# Fitting a nanobody to Spore-associated protein A

The target is Spore-associated protein A from Xanthomonas, or possibly one domain of it.

Target sequence: MLFGLFGLAHAGAARADGCGGNLIDQKPVSIAGERVGELQLYYNSGNGKNCAVFAHLGSTRGKPLVTSVEVYVCKPNRTNCGVWQWDPWWDRDDGTYAYQAGPVRIDGRDKCVQAMGYLDYKGQTGVAVSGVHCR

The binder is a 116-residue nanobody whose three variable loops, CDR1 to CDR3, rest on a framework.

Starting design: EVQLVESGGGQVETGGSLRLSCQASGSISDGHLYAWFRQRPGKEREFVATIKGAVGKTTYGSSVKGRFTISRDNAKSTVYLQMNSLKPEDTAVYYCYANRLRFFSWGQGTQVTVSS

Structure prediction before any mutation:
Amino acid sequence: MLFGLFGLAHAGAARADGCGGNLIDQKPVSIAGERVGELQLYYNSGNGKNCAVFAHLGSTRGKPLVTSVEVYVCKPNRTNCGVWQWDPWWDRDDGTYAYQAGPVRIDGRDKCVQAMGYLDYKGQTGVAVSGVHCR
Amino acid sequence: EVQLVESGGGQVETGGSLRLSCQASGSISDGHLYAWFRQRPGKEREFVATIKGAVGKTTYGSSVKGRFTISRDNAKSTVYLQMNSLKPEDTAVYYCYANRLRFFSWGQGTQVTVSS
Repeated sequence: MLFGLFGLAHAGAARADGCGGNLIDQKPVSIAGERVGELQLYYNSGNGKNCAVFAHLGSTRGKPLVTSVEVYVCKPNRTNCGVWQWDPWWDRDDGTYAYQAGPVRIDGRDKCVQAMGYLDYKGQTGVAVSGVHCR
Repeated sequence: EVQLVESGGGQVETGGSLRLSCQASGSISDGHLYAWFRQRPGKEREFVATIKGAVGKTTYGSSVKGRFTISRDNAKSTVYLQMNSLKPEDTAVYYCYANRLRFFSWGQGTQVTVSS
């Protein structure tokens, strides 16, 4: 009976480190009319890094769900944010998480940066993409 | 790197239909997420539809649900967006997105214009 707390403690392992810096973008995701997740993008002027998480909200908090977040540097001269998919231009976290994916980080100094994330819930996939943020 | 090429955009009257295609340079097999996003004039890019996994589970944005259908043809490495009952507010650049194991890609976009 008390070992049920281990299951809750493992679910609580989704208390991953948050992002430092200031929140510069947030994009909620709804499934079946409920806000169930949110992409959050931060910038830390002290170290020049952008940081992103995809957080569970509402009914998805504490549920181990497929969750993904990525942050990346945009290629120049694109009408959309094309991506460089190699270090140091891209960071990504995918897994089955109870509270969030991420944090993921990239150097944002003198760059345009975008983040994207998703979660699976109730047979659907909620997807969010941030704006492009340039320094 | 997977390349994505959208096609099928154009001008259409209110109530009309268009079918967008997104051809991928590699397999679009079962373990991948494919999506359509759009960017309306003066707005940020917004989610339209996604198709994911072996069974092809679909999810739609609330503003398009019931009017748009995402599908795929693995033999042609192509993802589609069937857009019916189009409205002027559907006017946007539509982008294909693919998320695969170690990489993801955006297409270049295709313009859809819905006239009154």

Numbering is sequential along each chain, without an antibody scheme. The site lies mostly on the target's strands. It offers nonpolar Met116, Val127 and Val129, aromatic Tyr72, Trp90 and Tyr118, polar Thr125, and charged Glu70, Arg92 and Asp120.

All structures and binding effects here are computed, not measured. Each round tries one or two swaps on the working design, the best binder so far.

## CDR3 beside the target's Arg92

Problem: In the binder, Leu101 hydrogen-bonds through its backbone to target Arg92, while Arg102 grazes target Gln85, Trp86 and Trp90. If the design acquires Leu101Arg and Arg102Lys, which way does binding move?

Solution: Upward, by prediction, and both swaps are kept. Arg101 retains the backbone bond, Lys102 brushes target Trp90 and Arg92, and binder Lys57 eases off target Gly123. These contacts do not explain the gain.

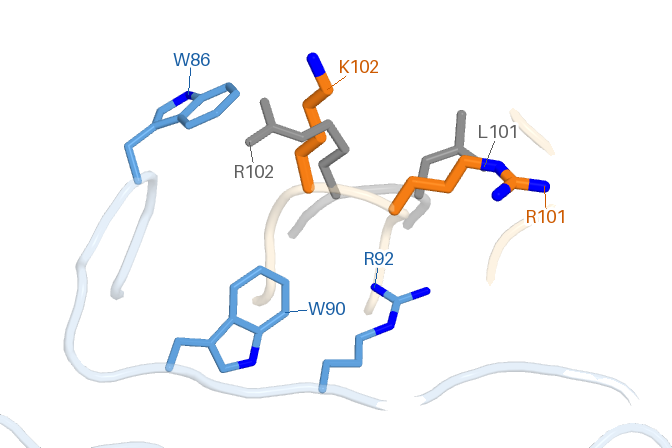
Leu101Arg and Arg102Lys, with old side chains gray, new ones orange, and target Trp86, Trp90 and Arg92 blue. In every panel, a dashed line is a polar contact in that particular model; a bond that most other predictions lack is treated as absent in the text.

## The loops around the target's Tyr118 and Thr125

Problem: Binder Thr59, in CDR2, rests against target Gln124 and Thr125 and hydrogen-bonds to the latter's backbone. Phe103, in CDR3, has no steady contact. What happens to binding with Thr59Leu and Phe103His?

Solution: Predicted binding deteriorates sharply, so neither stays. Leu59 only skims the target, and His103 grazes target Arg92. Leucine has no hydroxyl to bond with, a plausible cost, although binder Thr50 picks up a bond to the same backbone.

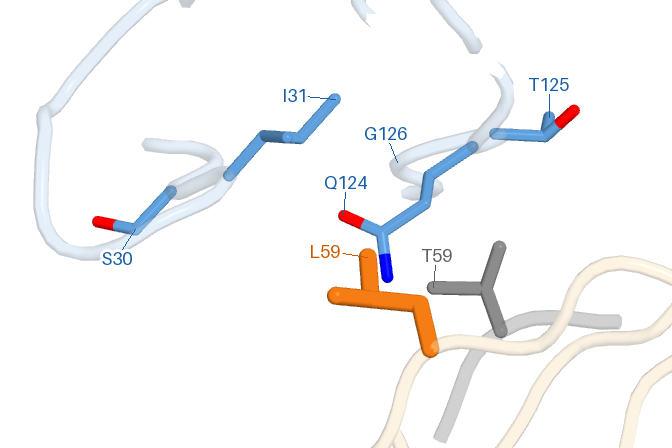
Thr59Leu with target Ser30, Ile31, Gln124, Thr125 and Gly126.

Problem: The working design still has Thr59 bonded to the backbone of target Thr125. Should you prioritize Thr59Phe alone?

Solution: No, modelled binding falls steeply, and threonine stays. Phe59 lies against target Gln124, Thr125 and Gly126 without the hydrogen bond. This isolated swap suggests that added bulk cannot replace threonine's small, polar fit.

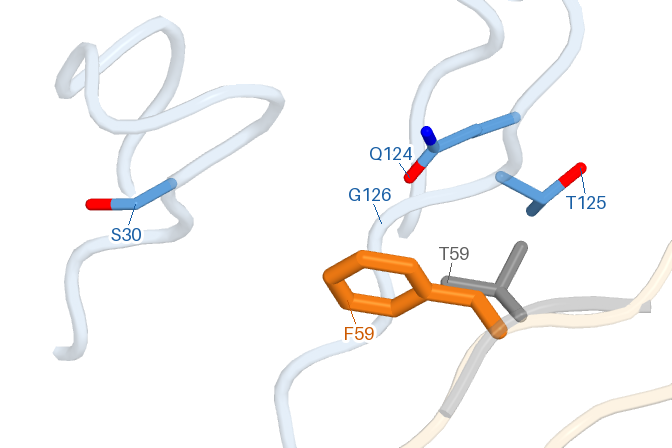
Thr59Phe with target Ser30, Gln124, Thr125 and Gly126.

Problem: Binder Lys52, in CDR2, touches target Tyr118 and Thr125 and forms a salt bridge with Asp120. Binder Lys102 brushes target Trp90 and Arg92. Do Lys52Tyr and Lys102Leu make the binder stickier?

Solution: No, it is predicted to be far less sticky, and both are dropped. The binder cannot be placed reliably, so its new contacts are unknown. Removing the charge facing target Asp120 may contribute.

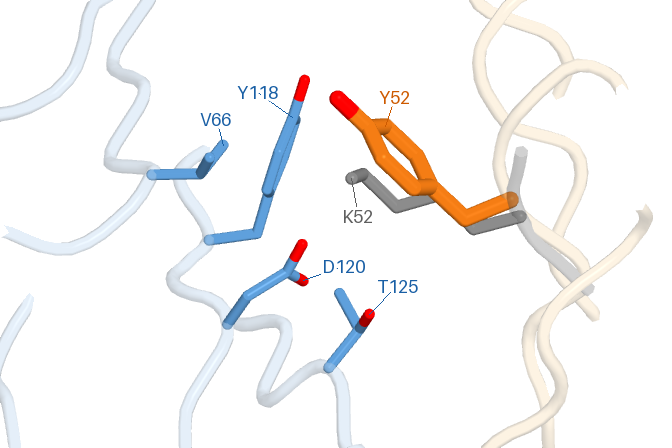
Lys52Tyr with target Val66, Tyr118, Asp120 and Thr125.

Problem: Binder Leu33, in CDR1, leans on target Tyr118, and binder Lys52 pairs with target Asp120. Is Leu33Met with Lys52His a neutral change?

Solution: No, it is computed to be very detrimental and is discarded. Met33 reaches target Met116 as well as Tyr118, while His52 touches only that tyrosine. Mostly uncharged histidine probably substitutes poorly for lysine, even though binder Lys57 takes over the salt bridge. Methionine could share the blame.

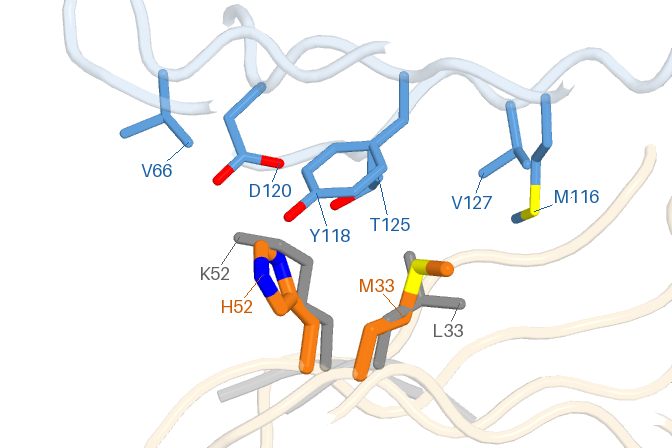
Leu33Met and Lys52His with target Met116, Tyr118, Asp120 and Thr125.

Problem: Binder Leu33 contacts target Tyr118, and binder Phe103 has no regular partner. Suppose the working design acquires Leu33Phe and Phe103Ser: where does binding go?

Solution: Downward, in the prediction, so neither is kept. Phe33 spreads across target Met116, Tyr118, Thr125 and Val127, and Ser103 grazes Arg92. However, binder Lys52 leaves target Tyr118, and binder Asn99 loses its bond to target Glu70. The larger ring may disturb its neighbours, or the ring at 103 may be missed.

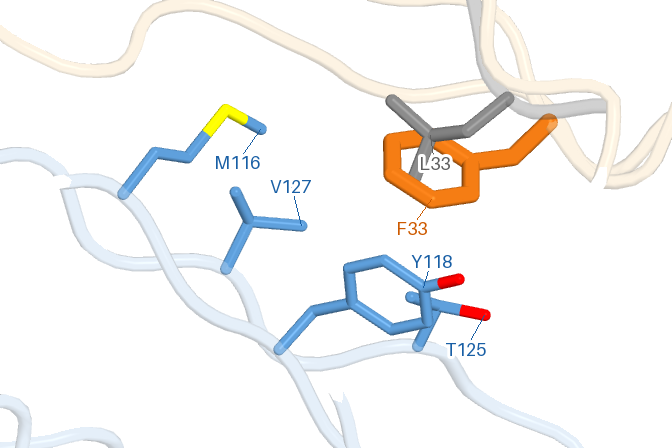
Leu33Phe with target Met116, Tyr118, Thr125 and Val127.

Problem: Binder Lys57, in CDR2, just reaches target Gly123. What happens to binding with Lys57Arg?

Solution: It is expected to stay about level, and lysine remains. Arg57 sits more firmly against that glycine, but exchanging one long, positive side chain for another apparently matters little here.

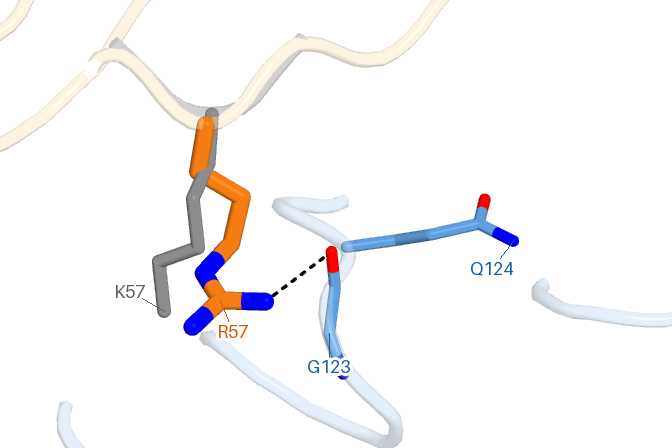
Lys57Arg with target Gly123 and Gln124.

Problem: Binder Thr59 bonds to the backbone of target Thr125, while Arg100, in CDR3, bonds through its own backbone to target Arg92. Do Thr59Arg and Arg100Glu deserve priority?

Solution: No, predicted binding falls, and both are set aside. Arg59 bonds to the backbone of target Ser30 instead and touches Gln124 and Gly126. Glu100 hardly meets target Arg92 despite their opposite charges. Losing the original bonds is a likely cause.

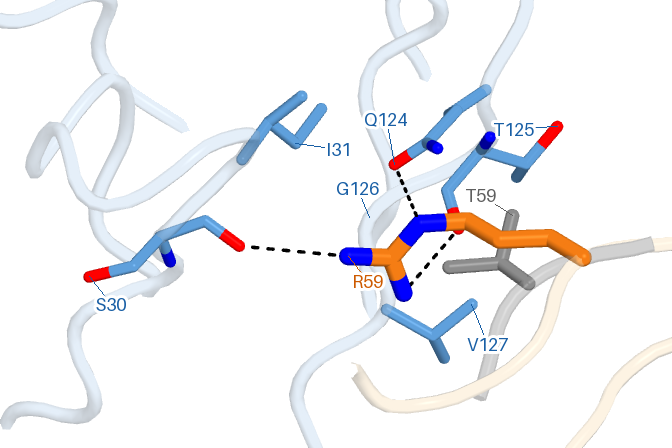
Thr59Arg with target Ser30, Ile31 and Gln124 through Val127.

## CDR3 across the target's Glu70 and Trp90

Problem: Binder Asn99 hydrogen-bonds to target Glu70 and Arg92, and binder Lys102 skims target Trp90 and Arg92. Do Asn99Tyr and Lys102Val make a stickier binder?

Solution: No, it is modelled as less sticky, and the pair is dropped. Tyr99 keeps those bonds and adds target Met116, while Val102 settles against target Trp90. Yet binder Arg101 loses its backbone bond to target Arg92, so the new packing may distort the loop.

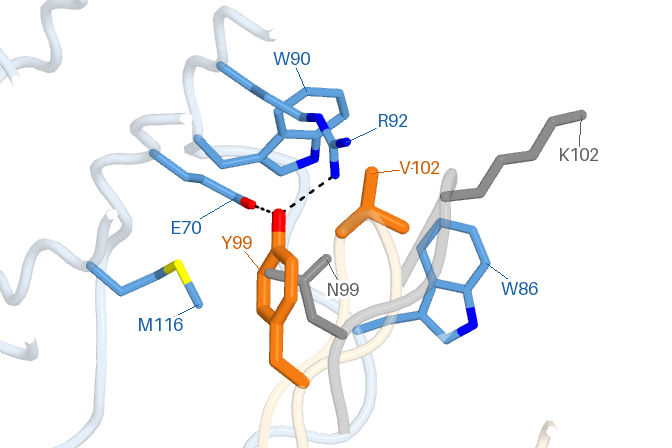
Asn99Tyr and Lys102Val with target Glu70, Trp90, Arg92 and Met116.

Problem: Binder Phe104 nestles against target Tyr72 and Trp90. Is Phe104Lys neutral for binding?

Solution: No, it is predicted to be detrimental, so phenylalanine stays. Lys104 gains a salt bridge with target Glu70 and a backbone bond with Val83, but leaves Trp90 and approaches positive Arg92. Binder Tyr97 also loses its bond to target Glu70. An uncharged ring probably suits this mix of aromatics and charges better.

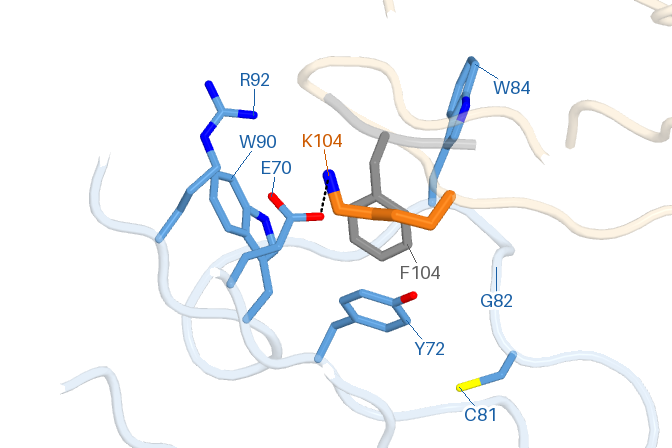
Phe104Lys with target Glu70, Tyr72, Trp90 and Arg92.

Problem: Neither binder Val55, in CDR2, nor binder Phe103 touches the target steadily. If the working design takes on Val55Lys and Phe103Trp, which way does binding move?

Solution: Upward, as computed, and both swaps carry forward. Lys55 makes no steady contact, and Trp103 lightly touches target Trp90 and Arg92. Binder Tyr97 gains packing against target Glu70, and binder Asn99 trades its hydrogen bonds for packing against target Arg92. The larger ring may help seat CDR3, but neither swap can be credited alone.

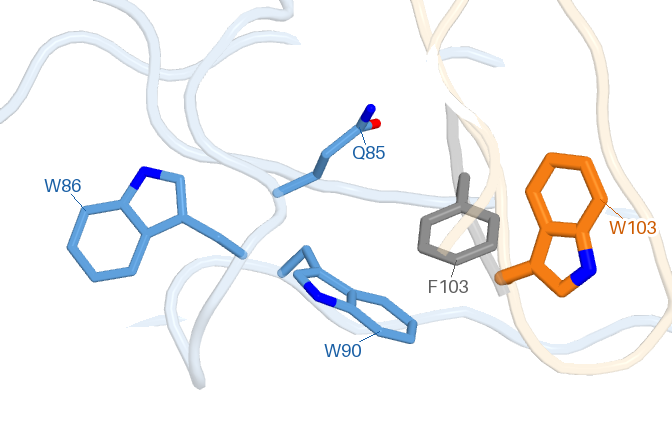
Phe103Trp with target Gln85, Trp86 and Trp90.

## The CDR2 and CDR3 sides of the interface

Problem: In the binder's CDR2, Thr50 rests on target Thr125 and Lys57 grazes target Gly123. What becomes of binding with Thr50Lys and Lys57Ile?

Solution: It is predicted to deteriorate greatly, and neither is retained. Lys50 forms a salt bridge with target Asp120, but binder Lys52 stops packing against that aspartate. Ile57 has no steady contact. The lysines at 50 and 52 may be competing for one partner.

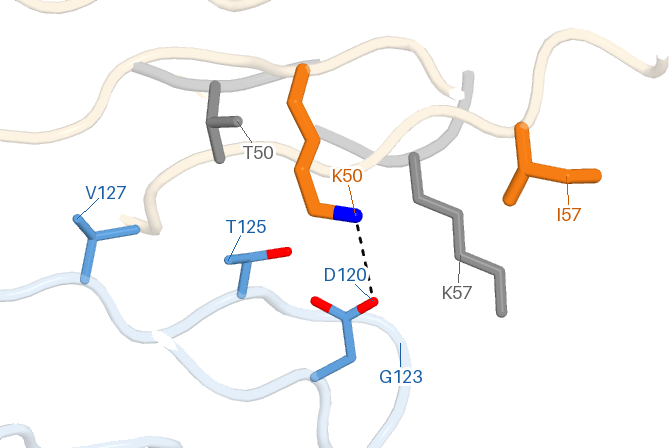
Thr50Lys and Lys57Ile with target Asp120, Gly123, Thr125 and Val127.

Problem: Binder Lys102 and Trp103 both brush target Trp90, and Trp103 also grazes target Arg92. Should you prioritize Lys102Arg with Trp103Ser?

Solution: No, expected binding falls, and the working design stands. Arg102 makes only faint contact, while Ser103 gains a backbone bond to target Arg92. The packing recently gained by binder Tyr97 and Asn99 disappears, which fits a supporting role for tryptophan without proving it.

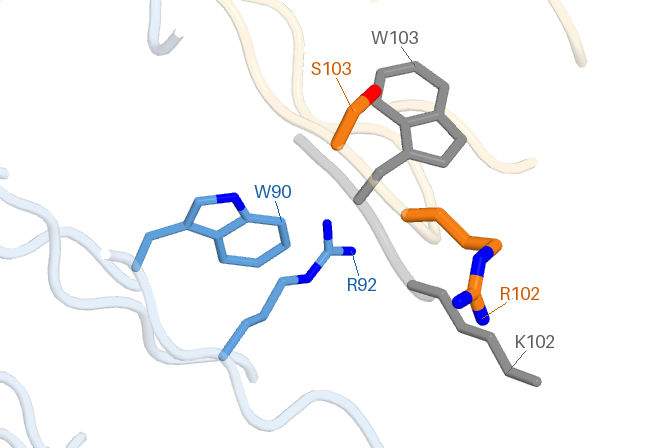
Lys102Arg and Trp103Ser with target Trp90 and Arg92.

Problem: Binder Thr50 sits against target Thr125, and Thr58, also in CDR2, just reaches target Gln124. Is the binder stickier with Thr50Phe and Thr58Tyr?

Solution: No, far less sticky by prediction, so both threonines stay. Phe50 covers target Thr125 and Val127, Tyr58 finds no steady partner, and binder Tyr97 and Asn99 again lose packing. Position 50 may have little room, though both larger replacements come with a second swap.

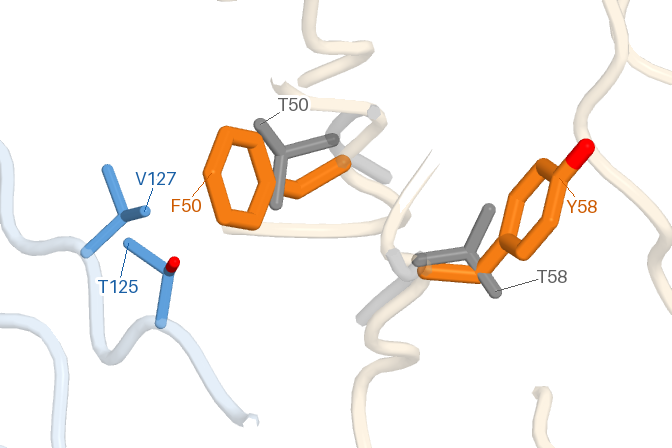
Thr50Phe and Thr58Tyr with target Thr125 and Val127.

Problem: Binder Thr59 touches and bonds to target Thr125, while binder Phe104 lies against target Glu70, Tyr72 and Trp90. Are Thr59Ser and Phe104Tyr together neutral?

Solution: No, they are modelled as detrimental and are dropped. Ser59 keeps the hydrogen bond, but the binder shifts. Tyr104 leaves target Glu70 and Trp90, touching Tyr72 and Cys81 and bonding to the backbone of Val73. Its hydroxyl may draw the ring out of place, although threonine's lost methyl could also matter.

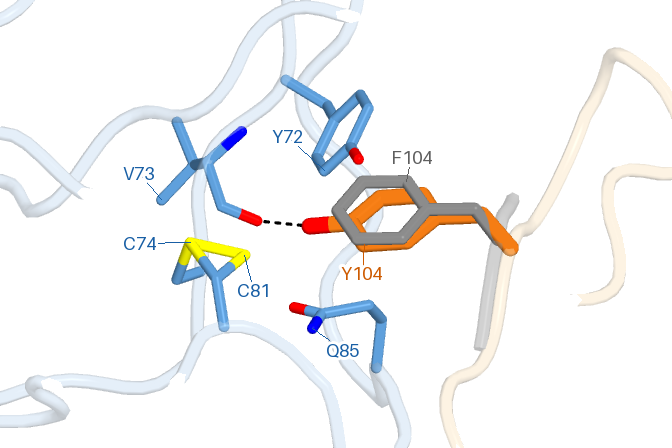
Phe104Tyr with target Tyr72, Val73 and Cys81, the old binder laid onto the new pose.

## CDR1

Problem: Binder Gly31 has no steady contact with the target. If the working design acquires Gly31Ile, in which direction does binding move?

Solution: Upward, according to the prediction, and the swap is kept. Ile31 has no steady contact either, so contacts do not explain the gain. Replacing flexible glycine might steady the loop.

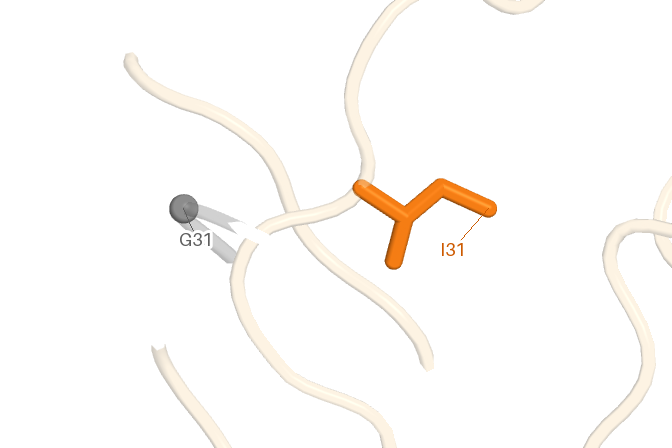
Gly31Ile, with the old binder laid onto the new pose and no target residue near enough to draw.

## The whole interface

The best design overall carries Gly31Ile, Val55Lys, Leu101Arg, Arg102Lys and Phe103Trp. It is predicted to bind far better than the starting design, with a confidently modelled interface.

Final design: EVQLVESGGGQVETGGSLRLSCQASGSISDIHLYAWFRQRPGKEREFVATIKGAKGKTTYGSSVKGRFTISRDNAKSTVYLQMNSLKPEDTAVYYCYANRRKWFSWGQGTQVTVSS

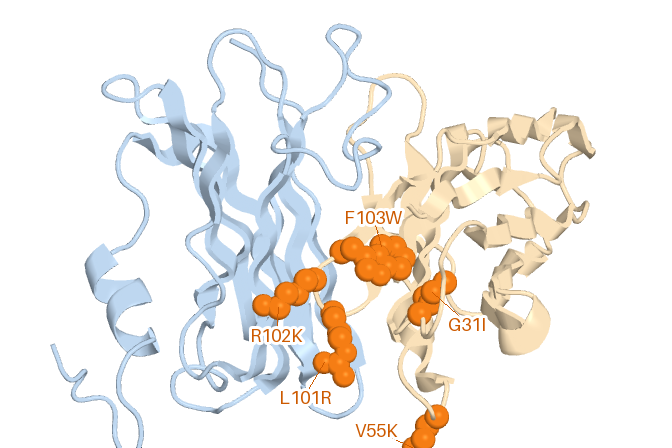
The final complex, with the target pale blue, the binder pale orange and side chains that differ from the start as orange spheres.

The predictions favor keeping the central contacts intact. In CDR2, that means a compact Thr50 against target Thr125, a positive Lys52 facing target Asp120, and the hydroxyl of Thr59 on the backbone of target Thr125. In CDR1, nonpolar Leu33 meets target Tyr118. In CDR3, the plain ring of Phe104 suits target Tyr72 and Trp90, while polar Tyr97, Asn99 and the backbone of Arg101 engage the region around target Glu70 and Arg92. The framework's aromatic Phe37, Phe47 and Trp106, never varied here, cover the patch formed by target Met116, Val127 and Val129.

The predicted gains come at positions whose side chains make little or no contact: isoleucine at 31 alone, Lys55 paired with Trp103, and Arg101 paired with Lys102. The predictions disfavor bulk at 59 and lysine at 104. On the weaker evidence of paired swaps, they also discourage enlarging 33, 50 or 99, removing the charge at 52, serine at 103 and tyrosine at 104. A new salt bridge or broader packing tends not to pay when established contacts are lost along the way.